Q: The target is the DNA replication and repair protein RecF from Pseudoalteromonas atlantica: MKLDSVQIRNLRNLQHVTFKPSHGVNFILGINGSGKSSILEAIHYLGFGRSFRTSKHKNVIQNEQESFTVFCECLEDSTTQRLGLSRSINDTVSVSINGIKGNKVSDLVSLLPVQIFTPQSSDILLGAPKLRRKYIDWCLFHVEHSFLTCSNAYSRLLKHNNALCRKQQVGYANPQRVYWTDLLAQYGSELTEFRNAMMTRLIPLITSNLAQFLPEFCVEISYYRGWEKGLELNEALTKSADRDYKNGYISVGPHKADVRFKISGKPAQEVLSRGQLRMLVAALQLATTQCLMSYTQKTCIFLLDDVGAELDAAKREVFIDRLLESNTQLFVTAIEEHQLEFIDKYQNKKMFHVEHGQVREES

The starting binder is a nanobody: EVQLVESGGGLVQPGRSLTLSCAASGFTFSEYDYSWYRQAPGKQRELVALIYGGSTLYADSVKGRFTISRDNAKNSIYLQMNSLRPEDTALYYCAAETVDWFYGTESTDYWGQGTQVTVSS

In silico complex, binder last:
Amino acid sequence: MKLDSVQIRNLRNLQHVTFKPSHGVNFILGINGSGKSSILEAIHYLGFGRSFRTSKHKNVIQNEQESFTVFCECLEDSTTQRLGLSRSINDTVSVSINGIKGNKVSDLVSLLPVQIFTPQSSDILLGAPKLRRKYIDWCLFHVEHSFLTCSNAYSRLLKHNNALCRKQQVGYANPQRVYWTDLLAQYGSELTEFRNAMMTRLIPLITSNLAQFLPEFCVEISYYRGWEKGLELNEALTKSADRDYKNGYISVGPHKADVRFKISGKPAQEVLSRGQLRMLVAALQLATTQCLMSYTQKTCIFLLDDVGAELDAAKREVFIDRLLESNTQLFVTAIEEHQLEFIDKYQNKKMFHVEHGQVREES
Amino acid sequence: EVQLVESGGGLVQPGRSLTLSCAASGFTFSEYDYSWYRQAPGKQRELVALIYGGSTLYADSVKGRFTISRDNAKNSIYLQMNSLRPEDTALYYCAAETVDWFYGTESTDYWGQGTQVTVSS
């Protein structure tokens, strides 16, 4: 789905903003503090149900307002879809699809595949393993029909099994403990099968992209499933049981998984500069965009925040070109127009200027 | 304000049936997954049934006898309890949990006050 119109209300400094993006590439120019990243945040909210800038929804709501709203019109197979999300100070979320309320956030998010590249995107590599798991899981969510159900079941069972571990730690044994652990192993094994299959698809794409972005390095990519090689998950859970009861949590399984990047046997984050890490992240996100197009034929909406600060001119152009080749709708922020001098080659483009939370399309 | 209010408990003979209801208010009903828990006297609270999306999970002790369901139009969750046994005697709680799709944060749990089910002859 591609965005035909966007309406934003009471989101940070954006009191009431309406604009009609190009289906190709959209350049959003403004000085720091003008509201350009807040426009990306609004679109990101439609595709994730949350902000990329803050975990606190109250920080997204404009001062003295009770809620924010993001609304869009999208084209899908010549049919216009009307999608809206509102979130209030008291954390009430309202999702509207074609005028019908009461929808789940997952219903909205499944319709709008969104990815973002920001100055903080290197956190995928520098941060905790959960960020790398979310990288795989974003692709699985949009590509594999059964993934969401399996992931949710595993998460609920993990929470319950952790509670059983804490109760065992203080001397309470549950007679159904083996039953619940076996269910955890069942869904954990299925989740791991999804992730293994996805990594098999992604690694060749990432490797191909790295030949363009980091040709001087050979990056070894591997998936750690979250437990010892050679064991089934139920065997690993049995082996760790005494430790897990002592510590009060399940210590093995796909919730402990990671994607590992190595150069000559060392973690890539210990070898690469900050600029080189950004190139690795660009290669990763291009790979998930390519995977989405290959398996679903869906349009990805891709957000490039502050592209002039994060990528040199040659790399910007290559990255944008590769994203457009994947039938991606692009939204690119920059401070100065000269950072985008290569844009004249794009036919399907629009330019927007953002000042003091107001948006103007360049004629 | 979030509220979960259970009803439908009572005294019932072994082998009979009972339906518990849980009315939810103060939040977007469709954004949550729902579960029933129970706590027998002197025992720990245990998971009985879970409904998430279009799928269900049951404790082994109730599988085939209990059915969890939801009605989005009525903002309500139900537990149909068939072939009741004295061991099913407990305080039954409805719970609501959020789902974090892309950022692994612990979900916020909301709990009802419970409804008593007593199975005795």
């Amino acid at each position: 789905m591609k965005l035909d119109s966007v309406q934003i209300r009471n989101l940070r400094n954006l009191q009431h903003v309406t604009f009609k993006p190009s289906h190709g590439v959209n350049f959003i120019l403004g000085i720091n503090g003008s509201g350009k990243s807040s426009i990306l945040e609004a679109i990101h909210y439609l595709g994730f149900g949350r902000s990329f800038r803050t975990s606190k929804h109250k920080n997204v709501i404009q001062n003295e307002q009770e809620s924010f709203t993001v609304f869009c019109e999208c084209l899908e197979d010549s049919t216009t879809q009307r999608l809206g999300l509102s979130r209030s100070i008291n954390d009430t979320v309202s999702v509207s699809i074609n005028g019908i309320k009461g929808n789940k956030v997952s219903d909205l998010v499944s319709l709008l595949p969104v990815q973002i590249f920001t100055p903080q995107s290197s956190d995928i590599l520098l941060g905790a393993p959960k960020l790398r798991r979310k990288y795989i899981d974003w692709c699985l969510f949009h590509v594999e029909h059964s993934f969401l159900t399996c992931s949710n079941a595993y998460s609920r069972l993990l929470k319950h099994n952790n509670a059983l571990c804490r109760k065992q730690q203080v001397g309470y044994a549950n007679p159904q403990r083996v039953y619940w652990t076996d269910l955890l192993a069942q869904y954990g094994s299925e989740l791991t099968e999804f992730r293994n299959a996805m990594m098999t698809r992604l690694i060749p794409l990432i490797t191909s992209n790295l030949a363009q972005f980091l040709p001087e390095f050979c990056v070894e990519i591997s998936y750690y499933r979250g437990w010892e090689k050679g064991l089934e998950l139920n065997e690993a859970l049995t082996k760790s049981a005494d430790r897990d009861y002592k510590n009060g949590y399940i210590s093995v399984g796909p919730h402990k998984a990671d994607v590992r990047f190595k150069i000559s046997g060392k973690p890539a984050q210990e070898v690469l500069s900050r600029g080189q890490l950004r190139m690795l992240v660009a290669a990763l996100q291009l790979a998930t965009t390519q995977c989405l197009m290959s398996y679903t034929q869906k349009t990805c909406i891709f957000l490039l925040d502050d592209v002039g600060a994060e990528l040199d001119a040659a790399k910007r152009e290559v990255f944008i070109d590769r994203l457009l080749e994947s039938n991606t709708q692009l939204f690119v922020t920059a401070i100065e127009e000269h950072q985008l001098e290569f844009i004249d080659k794009y036919q399907n483009k629009k330019m927007f200027h953002v000042e003091h939370g107001q948006v103007r399309e360049e004629s | 304000e979030v509220q979960l209010v259970e009803s439908g408990g009572g005294l019932v003979q072994p082998g009979r049936s009972l339906t518990l209801s849980c009315a939810a208010s103060g939040f977007t009903f469709s954004e949550y997954d729902y579960s029933w828990y129970r706590q027998a006297p002197g025992k720990q609270r245990e998971l009985v049934a879970l409904i998430y999306g279009g799928s269900t999970l049951y404790a082994d002790s109730v599988k085939g006898r209990f059915t969890i369901s939801r009605d989005n139009a009525k903002n309500s969750i139900y537990l149909q309890m068939n072939s009741l046994r004295p061991e099913d005697t407990a305080l039954y709680y409805c719970a609501a949990e959020t789902v974090d799709w892309f950022y692994g944060t612990e979900s916020t749990d909301y709990w009802g006050q419970g409804t008593q089910v007593t199975v005795s002859s």

Where do they meet?

A: On a mostly helical surface. The binder's CDR3 loop reaches target Phe48, Val109, Trp138 and Phe141 and pairs acidic side chains with target Arg50, Arg156 and Lys159. CDR2 and the framework lie around target Trp180, and CDR1 beside target Gly102. Numbering is sequential along each chain. All structures and binding effects here are predictions from modelled interfaces, not measurements.

Q: The first design changes binder phenylalanine 27 to arginine, leucine 50 to methionine and tyrosine 103 to serine. Does that tend to improve or spoil binding?

A: Phe27 has no steady contact, Leu50 rests against target Arg156, and Tyr103 against target Arg50 and Lys134. The edits are predicted to spoil binding. The new pose is too uncertain to show why.

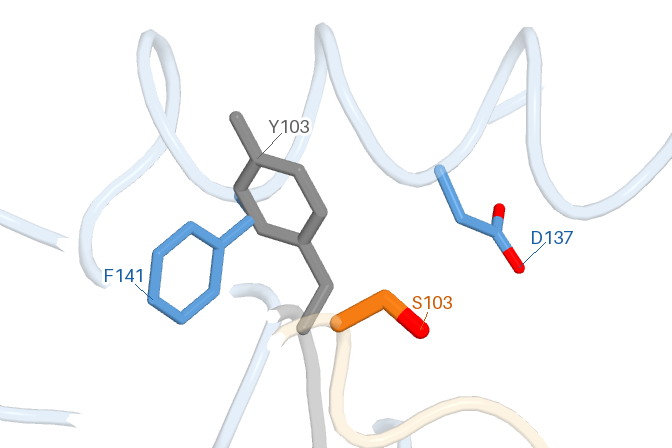
Tyrosine 103 to serine near target Asp137 and Phe141, with the old binder overlaid on the new pose, the old side chain gray, the new orange and target residues blue. Only one of the repeated predictions is pictured each time, with dashes for its possible hydrogen bonds; a bond that most other predictions lack is treated as absent in the text.

Q: How would you classify threonine 28 to tryptophan, serine 30 to tyrosine and threonine 98 to glutamate?

A: Thr28 hydrogen-bonds to the target backbone at Val93, Ser30 does so at Gly102 and Asn103, and Thr98 grazes target Arg156. Predicted binding decreases. Again no reliable pose emerges, so the starting design remains the current lead.

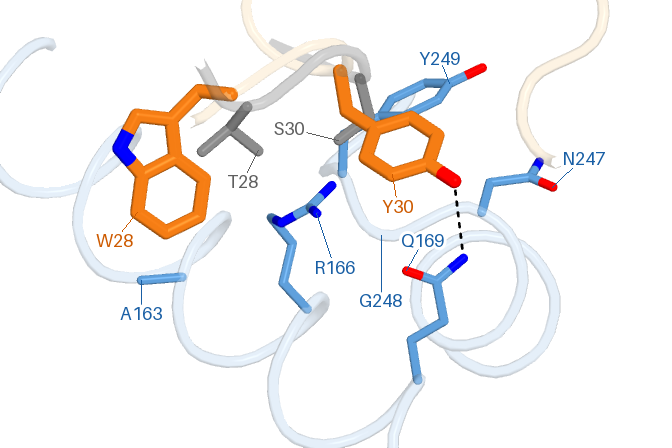
Serine 30 to tyrosine and threonine 28 to tryptophan, overlaid on the new pose near target Arg166 and Tyr249.

Q: Is it neutral to change serine 30 to asparagine, valine 99 to isoleucine and tyrosine 103 to serine?

A: Ser30 and Tyr103 have the contacts just described, while Val99 brushes target Asn152 and Arg156. The combination is predicted to be slightly beneficial and becomes the current lead. Ile99 packs against target Asn152, Ser155 and Arg156, Asn30 keeps the bond to target Gly102, and Ser103 scarcely reaches target Lys134. Isoleucine's extra carbon may offset the lost tyrosine packing.

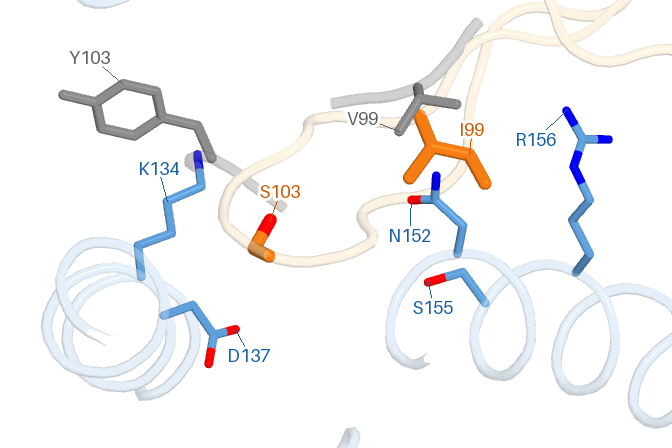
Tyrosine 103 to serine and valine 99 to isoleucine, overlaid near target Lys134, Asn152 and Arg156.

Q: True or false: changing asparagine 30 to serine and leucine 50 to methionine weakens binding.

A: Asn30 bonds to target Gly102, and Leu50 lies against target Arg156. True, modelled binding is slightly weaker, so neither edit stays. Met50 still meets that arginine, but Ser30 only skims the target loop. The lost hydrogen bond may contribute.

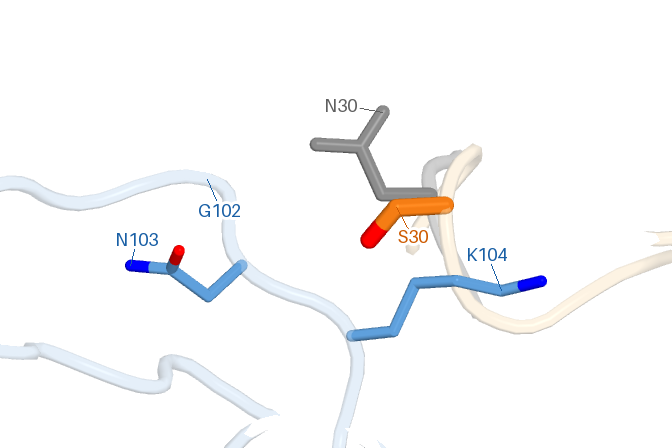
Asparagine 30 to serine beside target Gly102, Asn103 and Lys104.

Q: How does threonine 105 to arginine compare with the current lead?

A: Thr105 has no consistent partner. The variant is expected to bind about equally and is dropped. Arg105 forms a salt bridge with target Asp91 but approaches target Arg87, so attraction and repulsion may cancel.

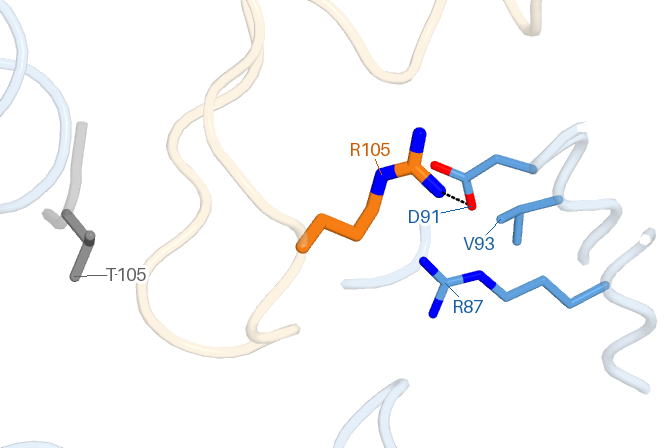
Threonine 105 to arginine, overlaid near target Arg87 and Asp91.

Q: Do serine 103 to threonine, threonine 105 to glutamate and glutamate 106 to threonine improve or spoil binding?

A: Ser103 grazes target Lys134, and the others make no steady contact. Predicted binding improves greatly, making this the current lead. Thr103 packs against target Lys134 and Thr106 against target Ser155, while Glu105 finds no partner. Binder Trp101 gains packing and a hydrogen bond with target Phe48, though some CDR1 contacts go. The threonines may seat CDR3 better, but no edit is isolated.

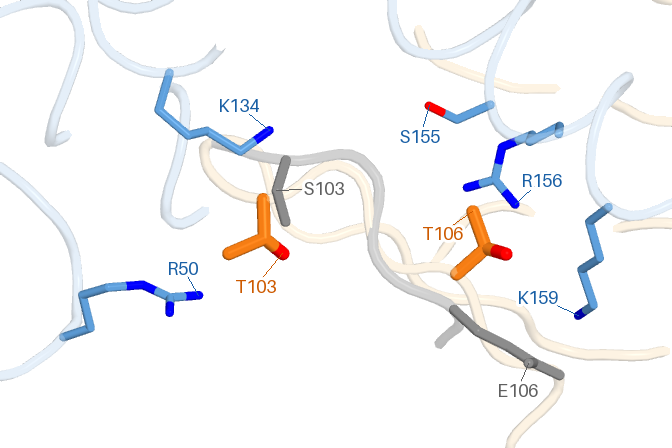
Serine 103 to threonine and glutamate 106 to threonine, overlaid near target Lys134 and Ser155.

Q: With glycine 54 to aspartate, is binding increased, decreased or unchanged?

A: Gly54, in CDR2, has no lasting target contact. Computed binding is essentially unchanged, and the edit is left out. The aspartate also finds nothing to engage.

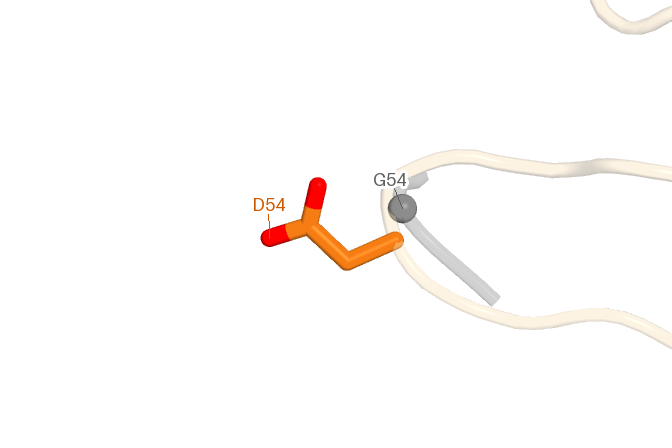
Glycine 54 to aspartate, with no target residue close enough to draw.

Q: Are tryptophan 101 to phenylalanine, phenylalanine 102 to tryptophan and threonine 103 to serine neutral together?

A: Trp101 lies against target Phe48, Val109 and Phe141 and bonds to the Phe48 backbone. Phe102 meets target Phe48, Lys134 and Trp138, and Thr103 that same lysine. The edits are predicted to be detrimental and are discarded. Phe101 still packs, but its ring cannot donate the hydrogen bond, which passes to Trp102. Ser103 loses close packing, while binder Glu105 gains a salt bridge to target Lys130. The hydrophobic patch may prefer the original ring order, or threonine's methyl group may be missed.

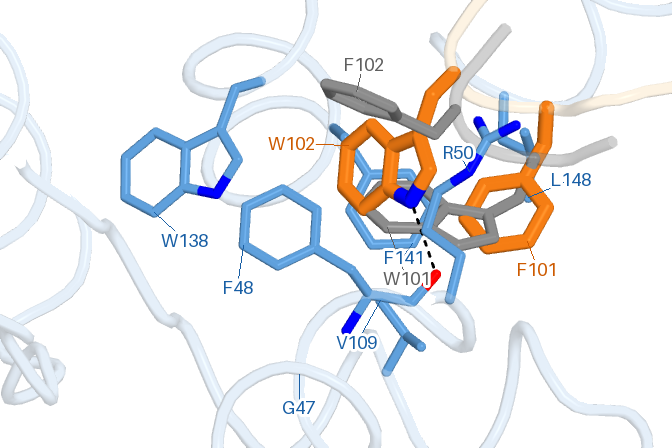
Tryptophan 101 to phenylalanine and phenylalanine 102 to tryptophan among target Phe48, Val109, Trp138 and Phe141.

Q: True or false: serine 107 to tryptophan binds less tightly than the current lead.

A: Ser107 just brushes target Lys159. False; predicted binding is roughly equal, and serine stays. Tryptophan makes the same glancing contact, so its bulk apparently goes unused, while contacts elsewhere are both gained and lost.

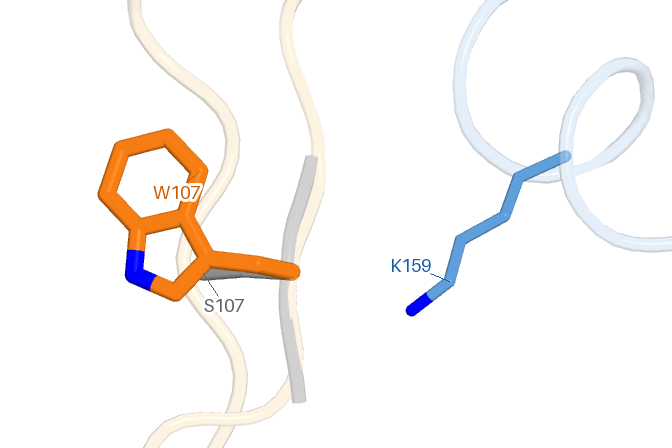
Serine 107 to tryptophan beside target Lys159.

Q: Describe binding after glutamate 31 to aspartate, leucine 50 to phenylalanine and threonine 106 to valine.

A: Glu31 skims target Val95, Asn103 and Lys104, Leu50 meets target Arg156, and Thr106 target Ser155. This design is predicted to bind more tightly and becomes the current lead. Val106 packs along target Ser155, Arg156 and Lys159, its backbone bonding to the lysine. Phe50 keeps the arginine contact, and Asp31 remains peripheral. Target Arg156 also trades a salt bridge with binder Asp33 for a hydrogen bond with binder Tyr37. Arginine and lysine have long hydrocarbon stems, which plausibly suit nonpolar neighbours, although the edits share the credit.

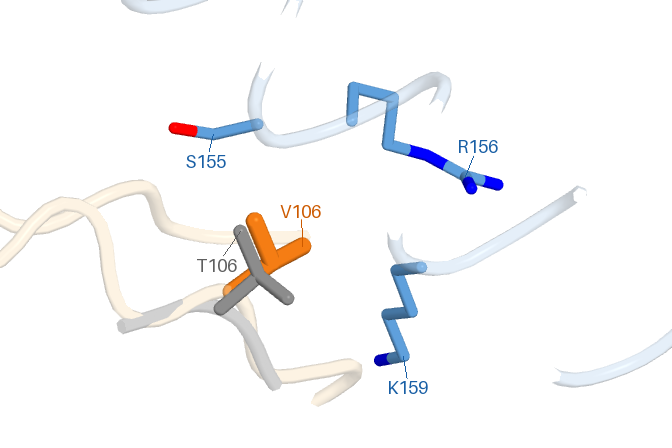
Threonine 106 to valine beside target Ser155, Arg156 and Lys159.

Q: Does threonine 108 to methionine tend to help or harm binding?

A: Thr108 hydrogen-bonds to target Lys159. In the predictions the edit seems to do neither, so it is not kept. Met108 packs against the lysine instead, perhaps an even trade.

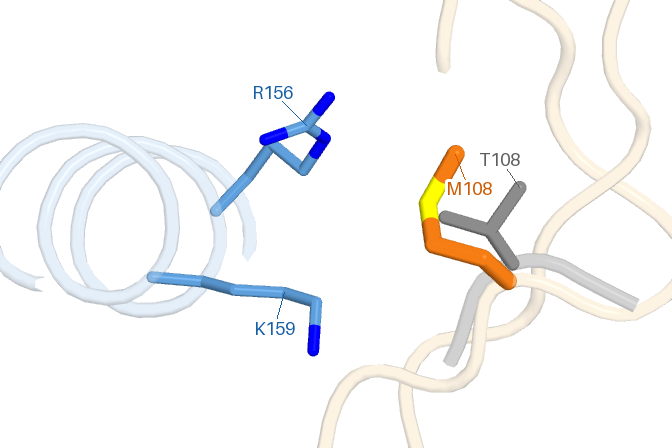
Threonine 108 to methionine near target Arg156 and Lys159.

Q: Classify glycine 54 to aspartate combined with threonine 108 to methionine.

A: Gly54 is unengaged, and Thr108 bonds to target Lys159. Predicted binding is about unchanged, and the current lead stands. Asp54 stays free and Met108 lies against the lysine, as each does alone.

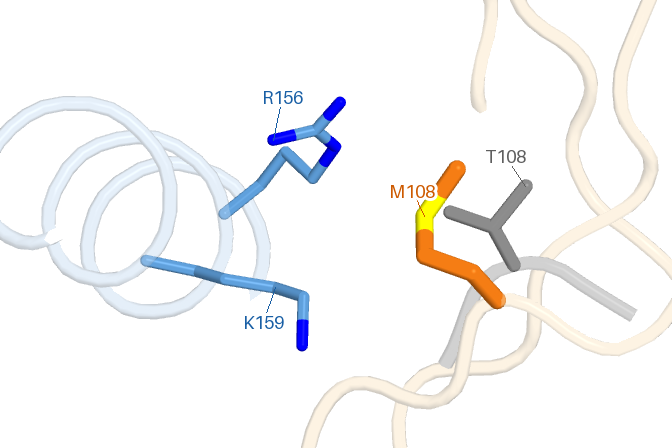
Threonine 108 to methionine in the paired design, near target Arg156 and Lys159.

Q: Is alanine 59 to valine with tryptophan 101 to tyrosine neutral?

A: Ala59 rests on target Trp180, and Trp101 on target Phe48, Val109 and Phe141. The pair is predicted to be strongly detrimental and is dropped. Tyr101 bonds to the target backbone at Phe48 and Gly49 but loses Phe141. Val59 still meets target Trp180, yet framework contacts with target Lys167 and Tyr172 disappear. Tyrosine may fill the patch poorly, or the bulkier valine may displace the framework.

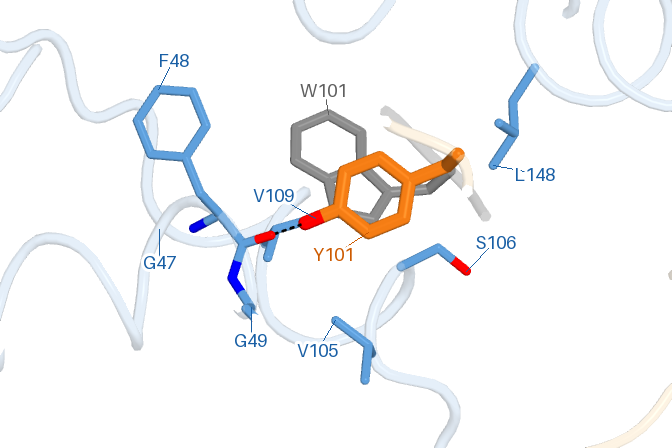
Tryptophan 101 to tyrosine near target Phe48, Gly49 and Val109.

Q: True or false: glycine 54 to aspartate alone weakens the current lead.

A: Gly54 still lacks a steady partner. False; computed binding is roughly equal, presumably because aspartate lacks one too. Glycine stays.

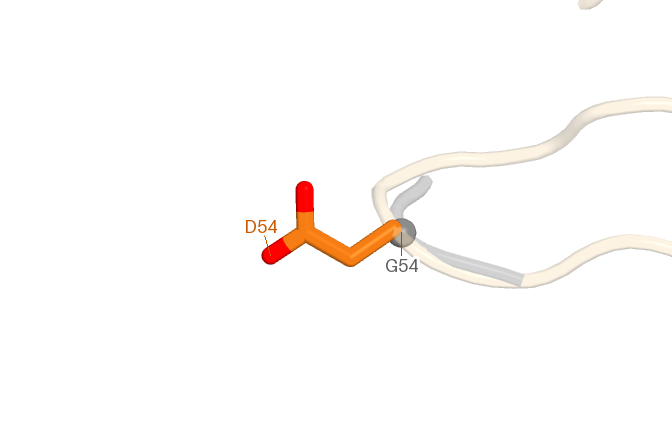
Glycine 54 to aspartate, with no target residue near enough to show.

Q: Which design is best overall?

A: The one carrying Asn30, Asp31, Phe50, Ile99, Thr103, Glu105 and Val106. It has a confidently modelled interface and is predicted to bind far better than the start: EVQLVESGGGLVQPGRSLTLSCAASGFTFNDYDYSWYRQAPGKQRELVAFIYGGSTLYADSVKGRFTISRDNAKNSIYLQMNSLRPEDTALYYCAAETIDWFTGEVSTDYWGQGTQVTVSS

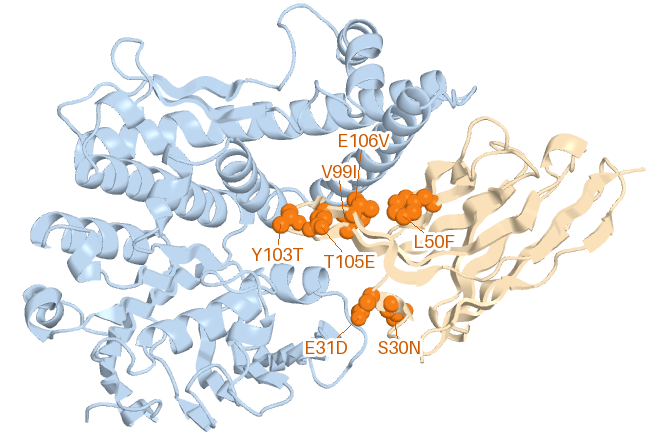
The final complex, with the target pale blue, the binder pale orange and side chains that differ from the start as orange spheres.

Q: What does this target want from a binder?

A: The predictions favor binder Trp101 and Phe102 on the hydrophobic patch around target Phe48, with Thr103 against target Lys134. Along the target helix from Asn152 to Lys159, they favor nonpolar packing from binder Phe50, Ile99 and Val106, though each arrives alongside other edits. Binder Glu97 and Asp100 keep salt bridges to target Arg156 and Arg50, and binder Leu47 and Ala59 cover target Trp180.

Edits at binder positions 54, 107 and 108, or arginine at 105, bring no predicted gain. Above all, the predictions argue against combinations that replace Trp101 with a smaller ring, even one that adds hydrogen bonds.